Q: The target is ectoine dioxygenase: MDAISTAVAAFERDGYYIARSLFSTEEVSALVELIDRSLSPALAPVEFEADVHYPGAPSSKSAPGGSTPRRLLHAFGRDSLFQQVGRHPQIVATLKALMNTDAVRLSQNHHNCVMTKHPGFSSVTSWHQDIRYWRFDRRELVSTWLALGPENAHNGGLLVIPGSHTLDFEPGQFDAALFLRTDLPANEALLAKVVSVDLKAGDMLFFHSRTLHAAGQNDSSVIKRSLVYTYRADDNQPIPETRSAVYEDIPVS

The starting binder is a nanobody, numbered sequentially along its chain: EVQLQASGGGFVQPGGSLRLSCAASGSLRMLVVVGWFRQAPGKEREFVSAIILDEDDTSYYADSVKGRFTISRDNSKNTVYLQMNSLRAEDTATYYCAPLDPDYGPGSSGYWGQGTQVTVSS

In silico complex, binder last:
Amino acid sequence: MDAISTAVAAFERDGYYIARSLFSTEEVSALVELIDRSLSPALAPVEFEADVHYPGAPSSKSAPGGSTPRRLLHAFGRDSLFQQVGRHPQIVATLKALMNTDAVRLSQNHHNCVMTKHPGFSSVTSWHQDIRYWRFDRRELVSTWLALGPENAHNGGLLVIPGSHTLDFEPGQFDAALFLRTDLPANEALLAKVVSVDLKAGDMLFFHSRTLHAAGQNDSSVIKRSLVYTYRADDNQPIPETRSAVYEDIPVS
Amino acid sequence: EVQLQASGGGFVQPGGSLRLSCAASGSLRMLVVVGWFRQAPGKEREFVSAIILDEDDTSYYADSVKGRFTISRDNSKNTVYLQMNSLRAEDTATYYCAPLDPDYGPGSSGYWGQGTQVTVSS
């Protein structure tokens, strides 16, 4: 079974797939250097940990750690190196197969960011499905998560629930912020299936917009950096006048 | 950034009704979830109701208001409403509306606006 067929089988079963060692040490180093120049000083547009008020986040920009970046926004437009990742031929070939399409577009409105988790001041991102915040004709979008260093449960790497992309939920299973309620007996069986997505620098996670995922704090001593894009089939249009339709999406195939 | 401004508060007798408005500075279609919160003097701000701005307008209510309050929206006016019926003295508070999505948590600095006072007394 070739790499594409393996990816399709894993993605259909689990709602995610990991392409190991997709980027070389040299490519990762170049991305890290670029990102670090954009973190000190933090080059706008930037979301700070204090902006989101998630568990563990600094209470305000004036509190200790209040200027800690959480995301470097609009990554695709920042540098040709970020664009090269977004248009990577092997990534695009994989995405075509995962979405069963000849035409793929990169969303500028969702993800399109470098996510960072800083030791000491990182926040918890609770269990959610990305699609619940997005407005498209169909709910089959794929996000790519490029690890630029090790990622695991200790440093705030992703946790996922395999197969959750196929499930339907009652509204009461989520809270008003659209996070899965962890206090409900109805959700216990789901939470028992949690898996840590362990990645090395240069690995890429592909995950379905319906896949339940979460992330803890970074309890290590080293900043965690990830480049994150979201993609759609060309015919899976964003709903007009919604946040999904603000910036025009980029054809990548 | 879309800002939300609550209005429509006032004085009302127990058992009365009042409708609050949450006006957006831009299109409601740019938002994912709008929530209503309230804060009585000396108490913590508490969740009241929320509406998911999708085709179904899925709505959430705190147990204390379920069956008495109804959240709704009118896209043509870029406004979310909170219809409050069968009001009780314990509903007296300043009411706030705010967006609730992964880019904005409840209680973000500056997201709460001025609020609108609801006073329920005989």

A: All structures and binding changes here are computed predictions, not measurements.

Q: The first trial swaps V to D at position 33 in CDR1 and G to S at position 107 in CDR3. V33 rests against target L178, while G107 has no stable contact. Is the variant expected to bind less well?

A: Yes, it is expected to bind far less well, so the start remains the baseline. No reliable pose emerges. A charge beside a greasy leucine may be costly, but neither swap is tested alone.

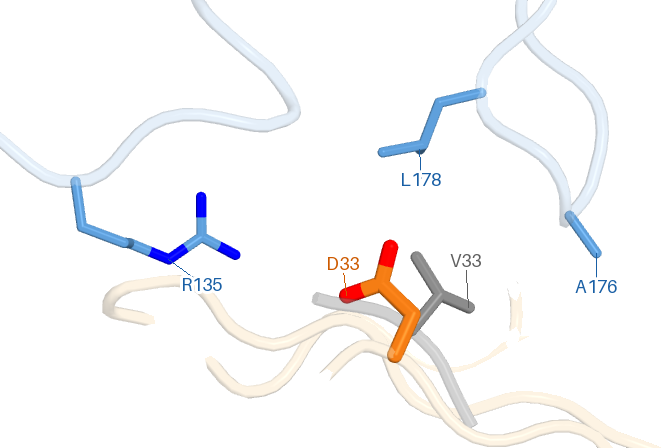
V to D at position 33, overlaid on the earlier pose near target R135, A176 and L178, with the old side chain gray, the new one orange and target residues blue. In every panel, a dashed line is a polar contact in that particular model; the description keeps to bonds found in a majority of the models.

Q: Next come A to L at position 50 in CDR2 and D to N at position 103 in CDR3. A50 grazes target A176; D103 forms a salt bridge with target R71, near the like-charged E47. Is this a stronger binder in the predictions?

A: No, it is predicted to be much weaker, and the baseline stands. The pose is too uncertain to read. Crowding from leucine or loss of the charge could be responsible.

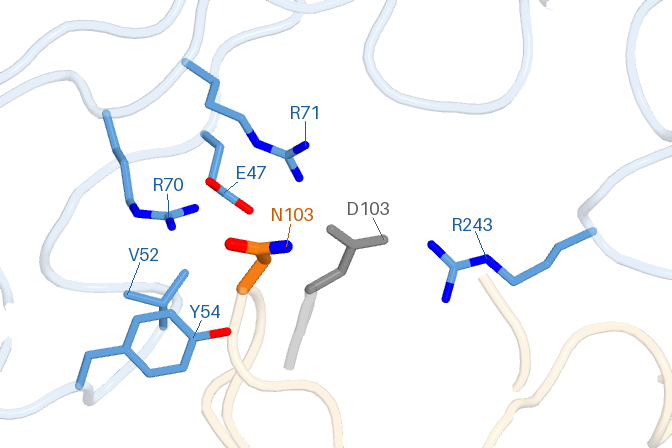
D to N at position 103, overlaid on the earlier pose near target E47, R71 and R243.

Q: In CDR3, P102 leans on target Y133, and its backbone hydrogen-bonds to target Y54. P to G at position 102: keep or toss?

A: Keep; predicted binding improves, making this the baseline. G102 only brushes those tyrosines, but binder D101 now packs against target R243. Replacing rigid proline may let the loop settle more comfortably.

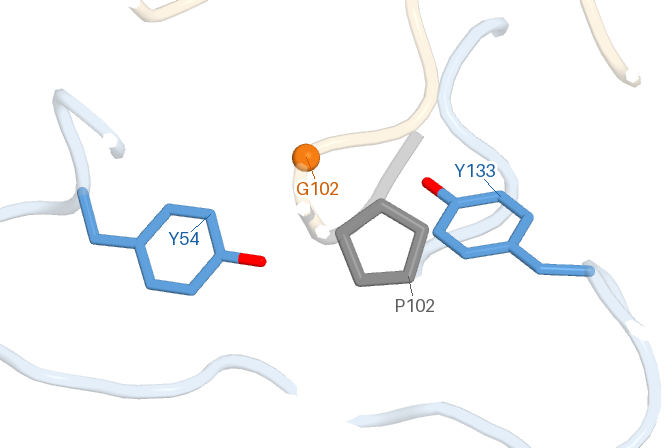
P to G at position 102, with target Y54 and Y133.

Q: Nearby, binder Y104 has no consistent target contact. Is binding expected to be tighter or looser after Y to S at position 104?

A: Looser, by prediction, so tyrosine stays. Serine finds no lasting partner either, leaving the loss unexplained by contacts.

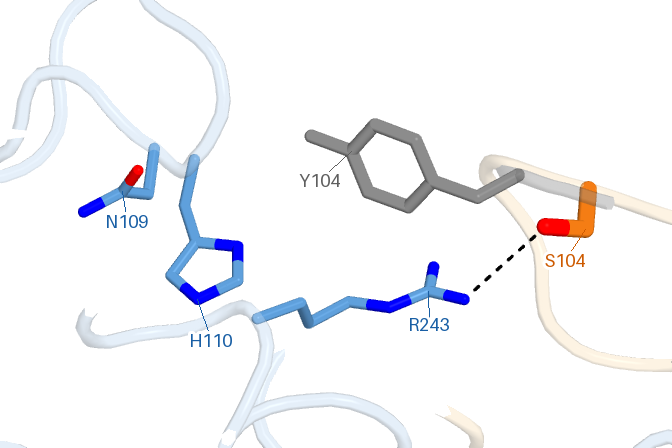
Y to S at position 104, with target N109, H110 and R243.

Q: Take Y to M at position 104 with G to A at position 110, also in CDR3. Neither old residue steadily touches the target. Does the pair enhance modelled binding?

A: No, it reduces modelled binding and is dropped. Neither new residue engages the target, and binder D101 loses its packing against target R243. The loop may shift, through either swap.

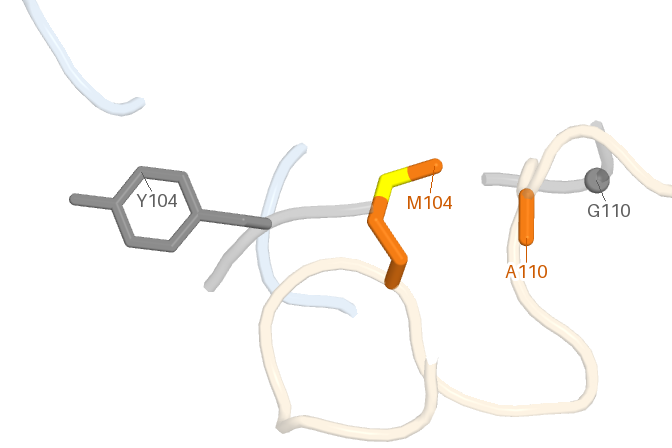
Y to M at position 104 and G to A at position 110, with the old binder overlaid on the new pose and no target residue close enough to draw.

Q: Now I to E at position 52 in CDR2 comes with G to S at position 110. I52 lies against target L178; G110 has no regular partner. Is predicted affinity left intact?

A: Predicted affinity actually increases, and both swaps join the baseline. E52 still meets target L178 and adds a salt bridge to target R132, while S110 stays unengaged. Binder M30 gains a backbone hydrogen bond to target R243, and binder P106 reaches target F179. Binder Y60, D101 and D103 lose, respectively, a hydrogen bond to target P171, packing against R243 and the salt bridge to R71. Glutamate plausibly suits a spot offering both a nonpolar surface and a positive charge, though its effect is not isolated.

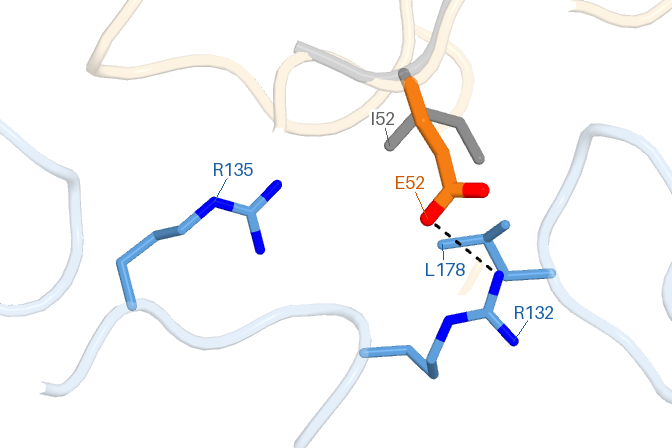
I to E at position 52, with target R132, R135 and L178.

Q: In CDR1, M30 nestles against target T242, R243 and V246. Would M to L at position 30 be expected to weaken binding?

A: Yes, predicted binding weakens, so methionine stays. Leucine keeps target T242 and the backbone hydrogen bond, but no longer packs against R243 or V246. Binder R29 picks up target T242, while binder V32 loses target R135. Methionine's longer, unbranched chain probably fits this patch better.

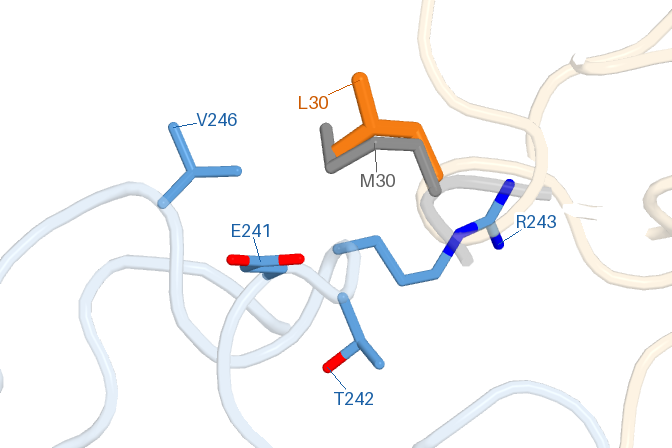
M to L at position 30, with target E241, T242, R243 and V246.

Q: In CDR3, consider P to G at position 106 and S to Y at position 109. P106 contacts target H128, Y133 and F179, and its backbone hydrogen-bonds to Y54. S109 skims target H53. Is the variant predicted to bind more strongly?

A: Yes, it is predicted to be stronger and becomes the baseline. G106 only grazes target Y54 and Y133, but Y109 covers target A176 and A177 and hydrogen-bonds to the A176 backbone. Binder L100 trades target A176 for Y133, A177 and L178. Binder M30 loses its hydrogen bond, and V32 its contact with target R135. The new ring and a more flexible loop may both help.

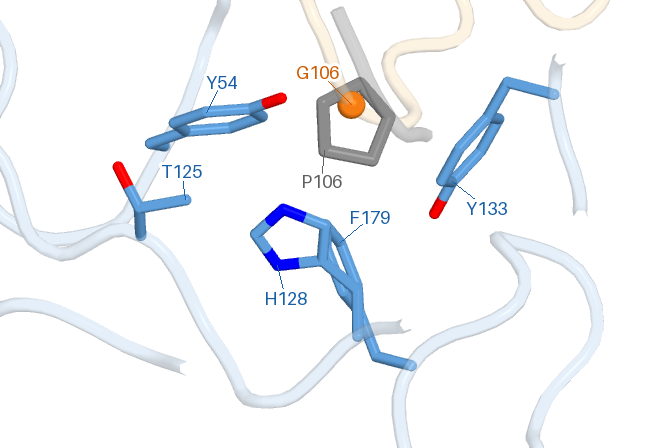
P to G at position 106, with target Y54, H128, Y133 and F179.

Q: Y to F at position 109 removes the hydroxyl from that ring on target A176 and A177. Keep or toss?

A: Either; predicted binding is about the same, and the baseline retains tyrosine. Phenylalanine covers both alanines without the hydrogen bond, suggesting that bond adds little.

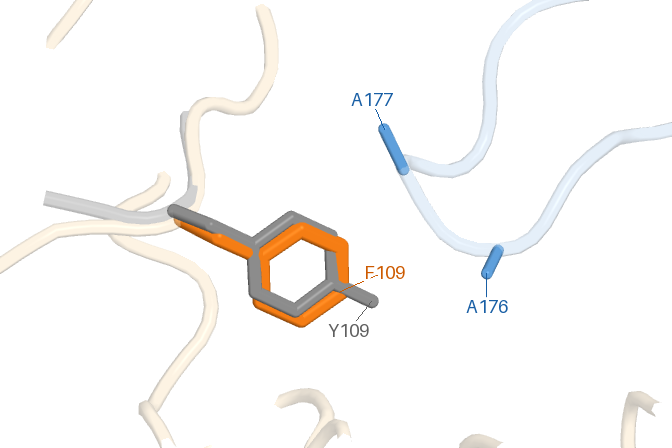
Y to F at position 109, with target A176 and A177.

Q: Next are L to Y at position 100 and D to R at position 101, in CDR3. L100 sits against target Y133, A177 and L178; D101 lightly touches target R243. Tighter or looser in the model?

A: Far looser in the model, so both are discarded. Y100 keeps target Y133 and A177 but loses L178, and R101 has no stable partner. Binder Y104 stops packing against target E47 and V52, and binder G107 loses its backbone hydrogen bond to Y133. Extra bulk, or a positive charge near target R243, may displace the loop.

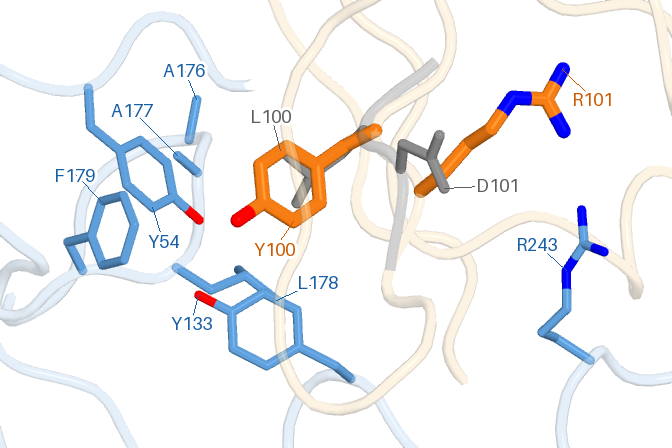
L to Y at position 100 and D to R at position 101, with target Y133, A177, L178 and R243.

Q: In CDR2, D54 just reaches target R135. Does D to S at position 54 enhance computed binding?

A: No, computed binding is essentially unaltered, and the baseline holds. Serine's contact is equally faint, so this position seems peripheral.

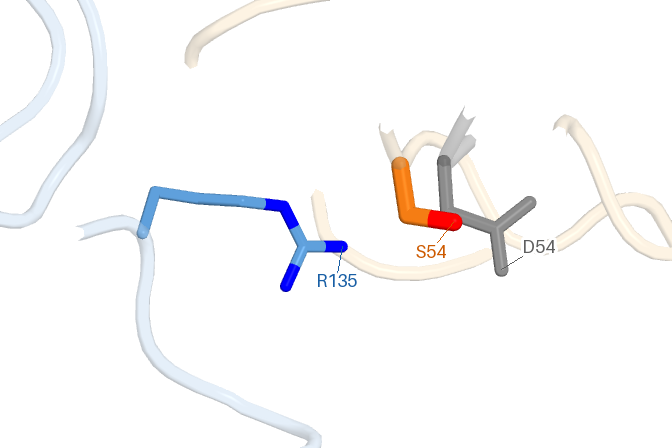
D to S at position 54, with target R135.

Q: What about V to D at position 32 in CDR1, with D to Y at position 103? V32 touches target Y133. D103 now packs and forms a salt bridge with target R243, and its backbone hydrogen-bonds to target R71. Is expected affinity intact?

A: No, expected affinity drops, and neither swap is kept. D32 retains target Y133, adding a backbone hydrogen bond to R135 and a salt bridge to R243. Y103 keeps its bond to target R71 but exchanges R243 for L73. The relocated salt bridge may be a poor substitute, though either swap could be at fault.

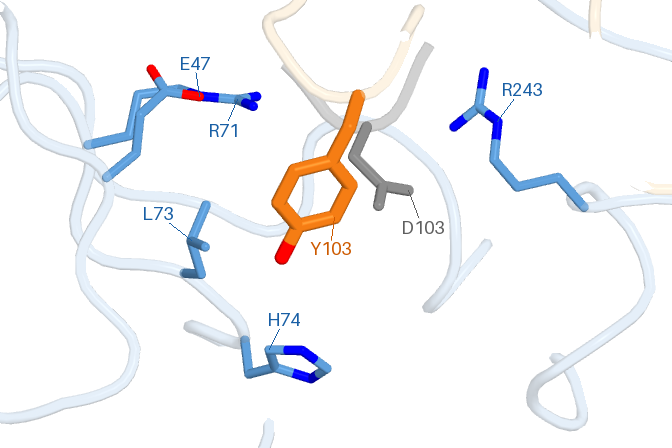
D to Y at position 103, with target E47, R71, L73 and R243.

Q: Binder Y104 now lies against target E47 and V52, its backbone hydrogen-bonded to R70. With Y to M at position 104 alone, is the variant expected to bind less well than the baseline?

A: No, predicted binding is comparable, and the baseline is unchanged. Methionine makes the same contacts, so an aromatic ring appears unnecessary in this setting.

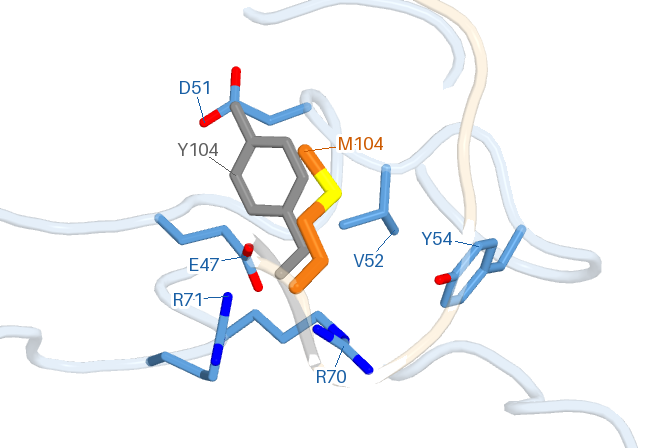
Y to M at position 104, with target E47, V52 and R70.

Q: Now M to L at position 30 accompanies Y to I at position 104. M30 touches target T242, R243 and V246; Y104 touches target E47, V52 and R70. Is this a stronger binder by prediction?

A: No, it is predicted to be far weaker and is set aside. L30 holds only target T242. I104 moves to target T125 and H128, its backbone bonding to R71. Binder D103 loses its R71 bond and R243 packing, and binder L100 loses target L178, although binder V32 gains target R243. Leucine alone already hurt an earlier baseline; branched isoleucine may add to that by rearranging CDR3.

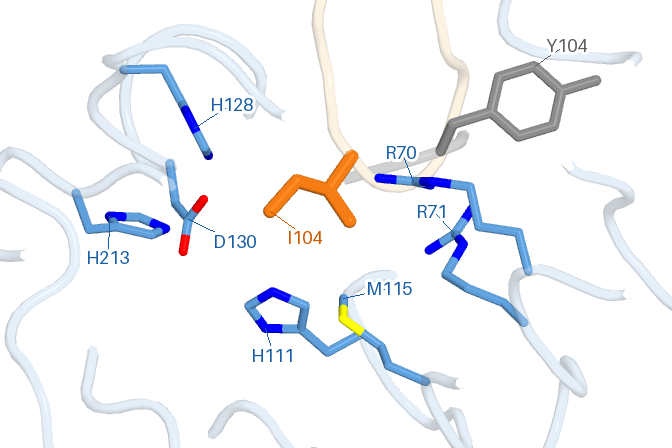
Y to I at position 104, with target R70, R71 and H128.

Q: Which design comes out best overall?

A: It carries I to E at position 52, P to G at positions 102 and 106, S to Y at position 109 and G to S at position 110. Its interface is confidently modelled, and its predicted binding is far better than the start's: EVQLQASGGGFVQPGGSLRLSCAASGSLRMLVVVGWFRQAPGKEREFVSAIELDEDDTSYYADSVKGRFTISRDNSKNTVYLQMNSLRAEDTATYYCAPLDGDYGGGSYSYWGQGTQVTVSS

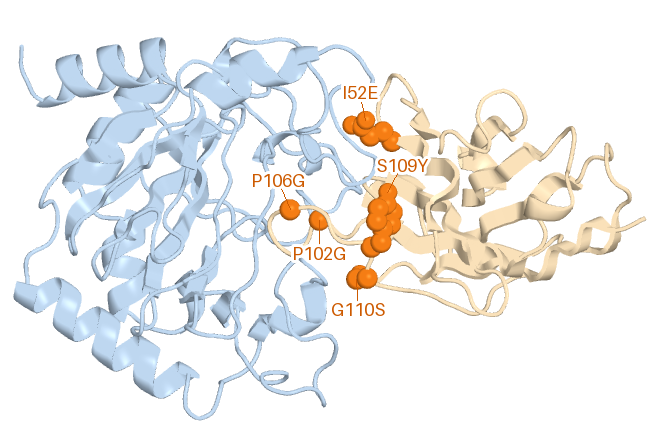
The final complex, with the target pale blue, the binder pale orange and side chains that differ from the start as orange spheres.

Q: What does this target want from a binder?

A: The predictions favor nonpolar and aromatic cover for target A176 to L178, from binder V33, F47, Y60, L100 and either tyrosine or phenylalanine at 109. They favor complementary charges: binder E52, D103 and R29 opposite target R132, R243 and E241, respectively. Methionine at binder position 30 suits the patch around target V246, tyrosine or methionine at 104 suits target E47 and V52, and glycine beats proline at 102 and possibly 106.

They disfavor leucine at binder position 30 and serine at 104. With less certainty, since these swaps come in pairs, they also discourage aspartate at 32 or 33, more bulk at 50 or 100, arginine at 101, isoleucine at 104, alanine at 110 and losing the acid at 103.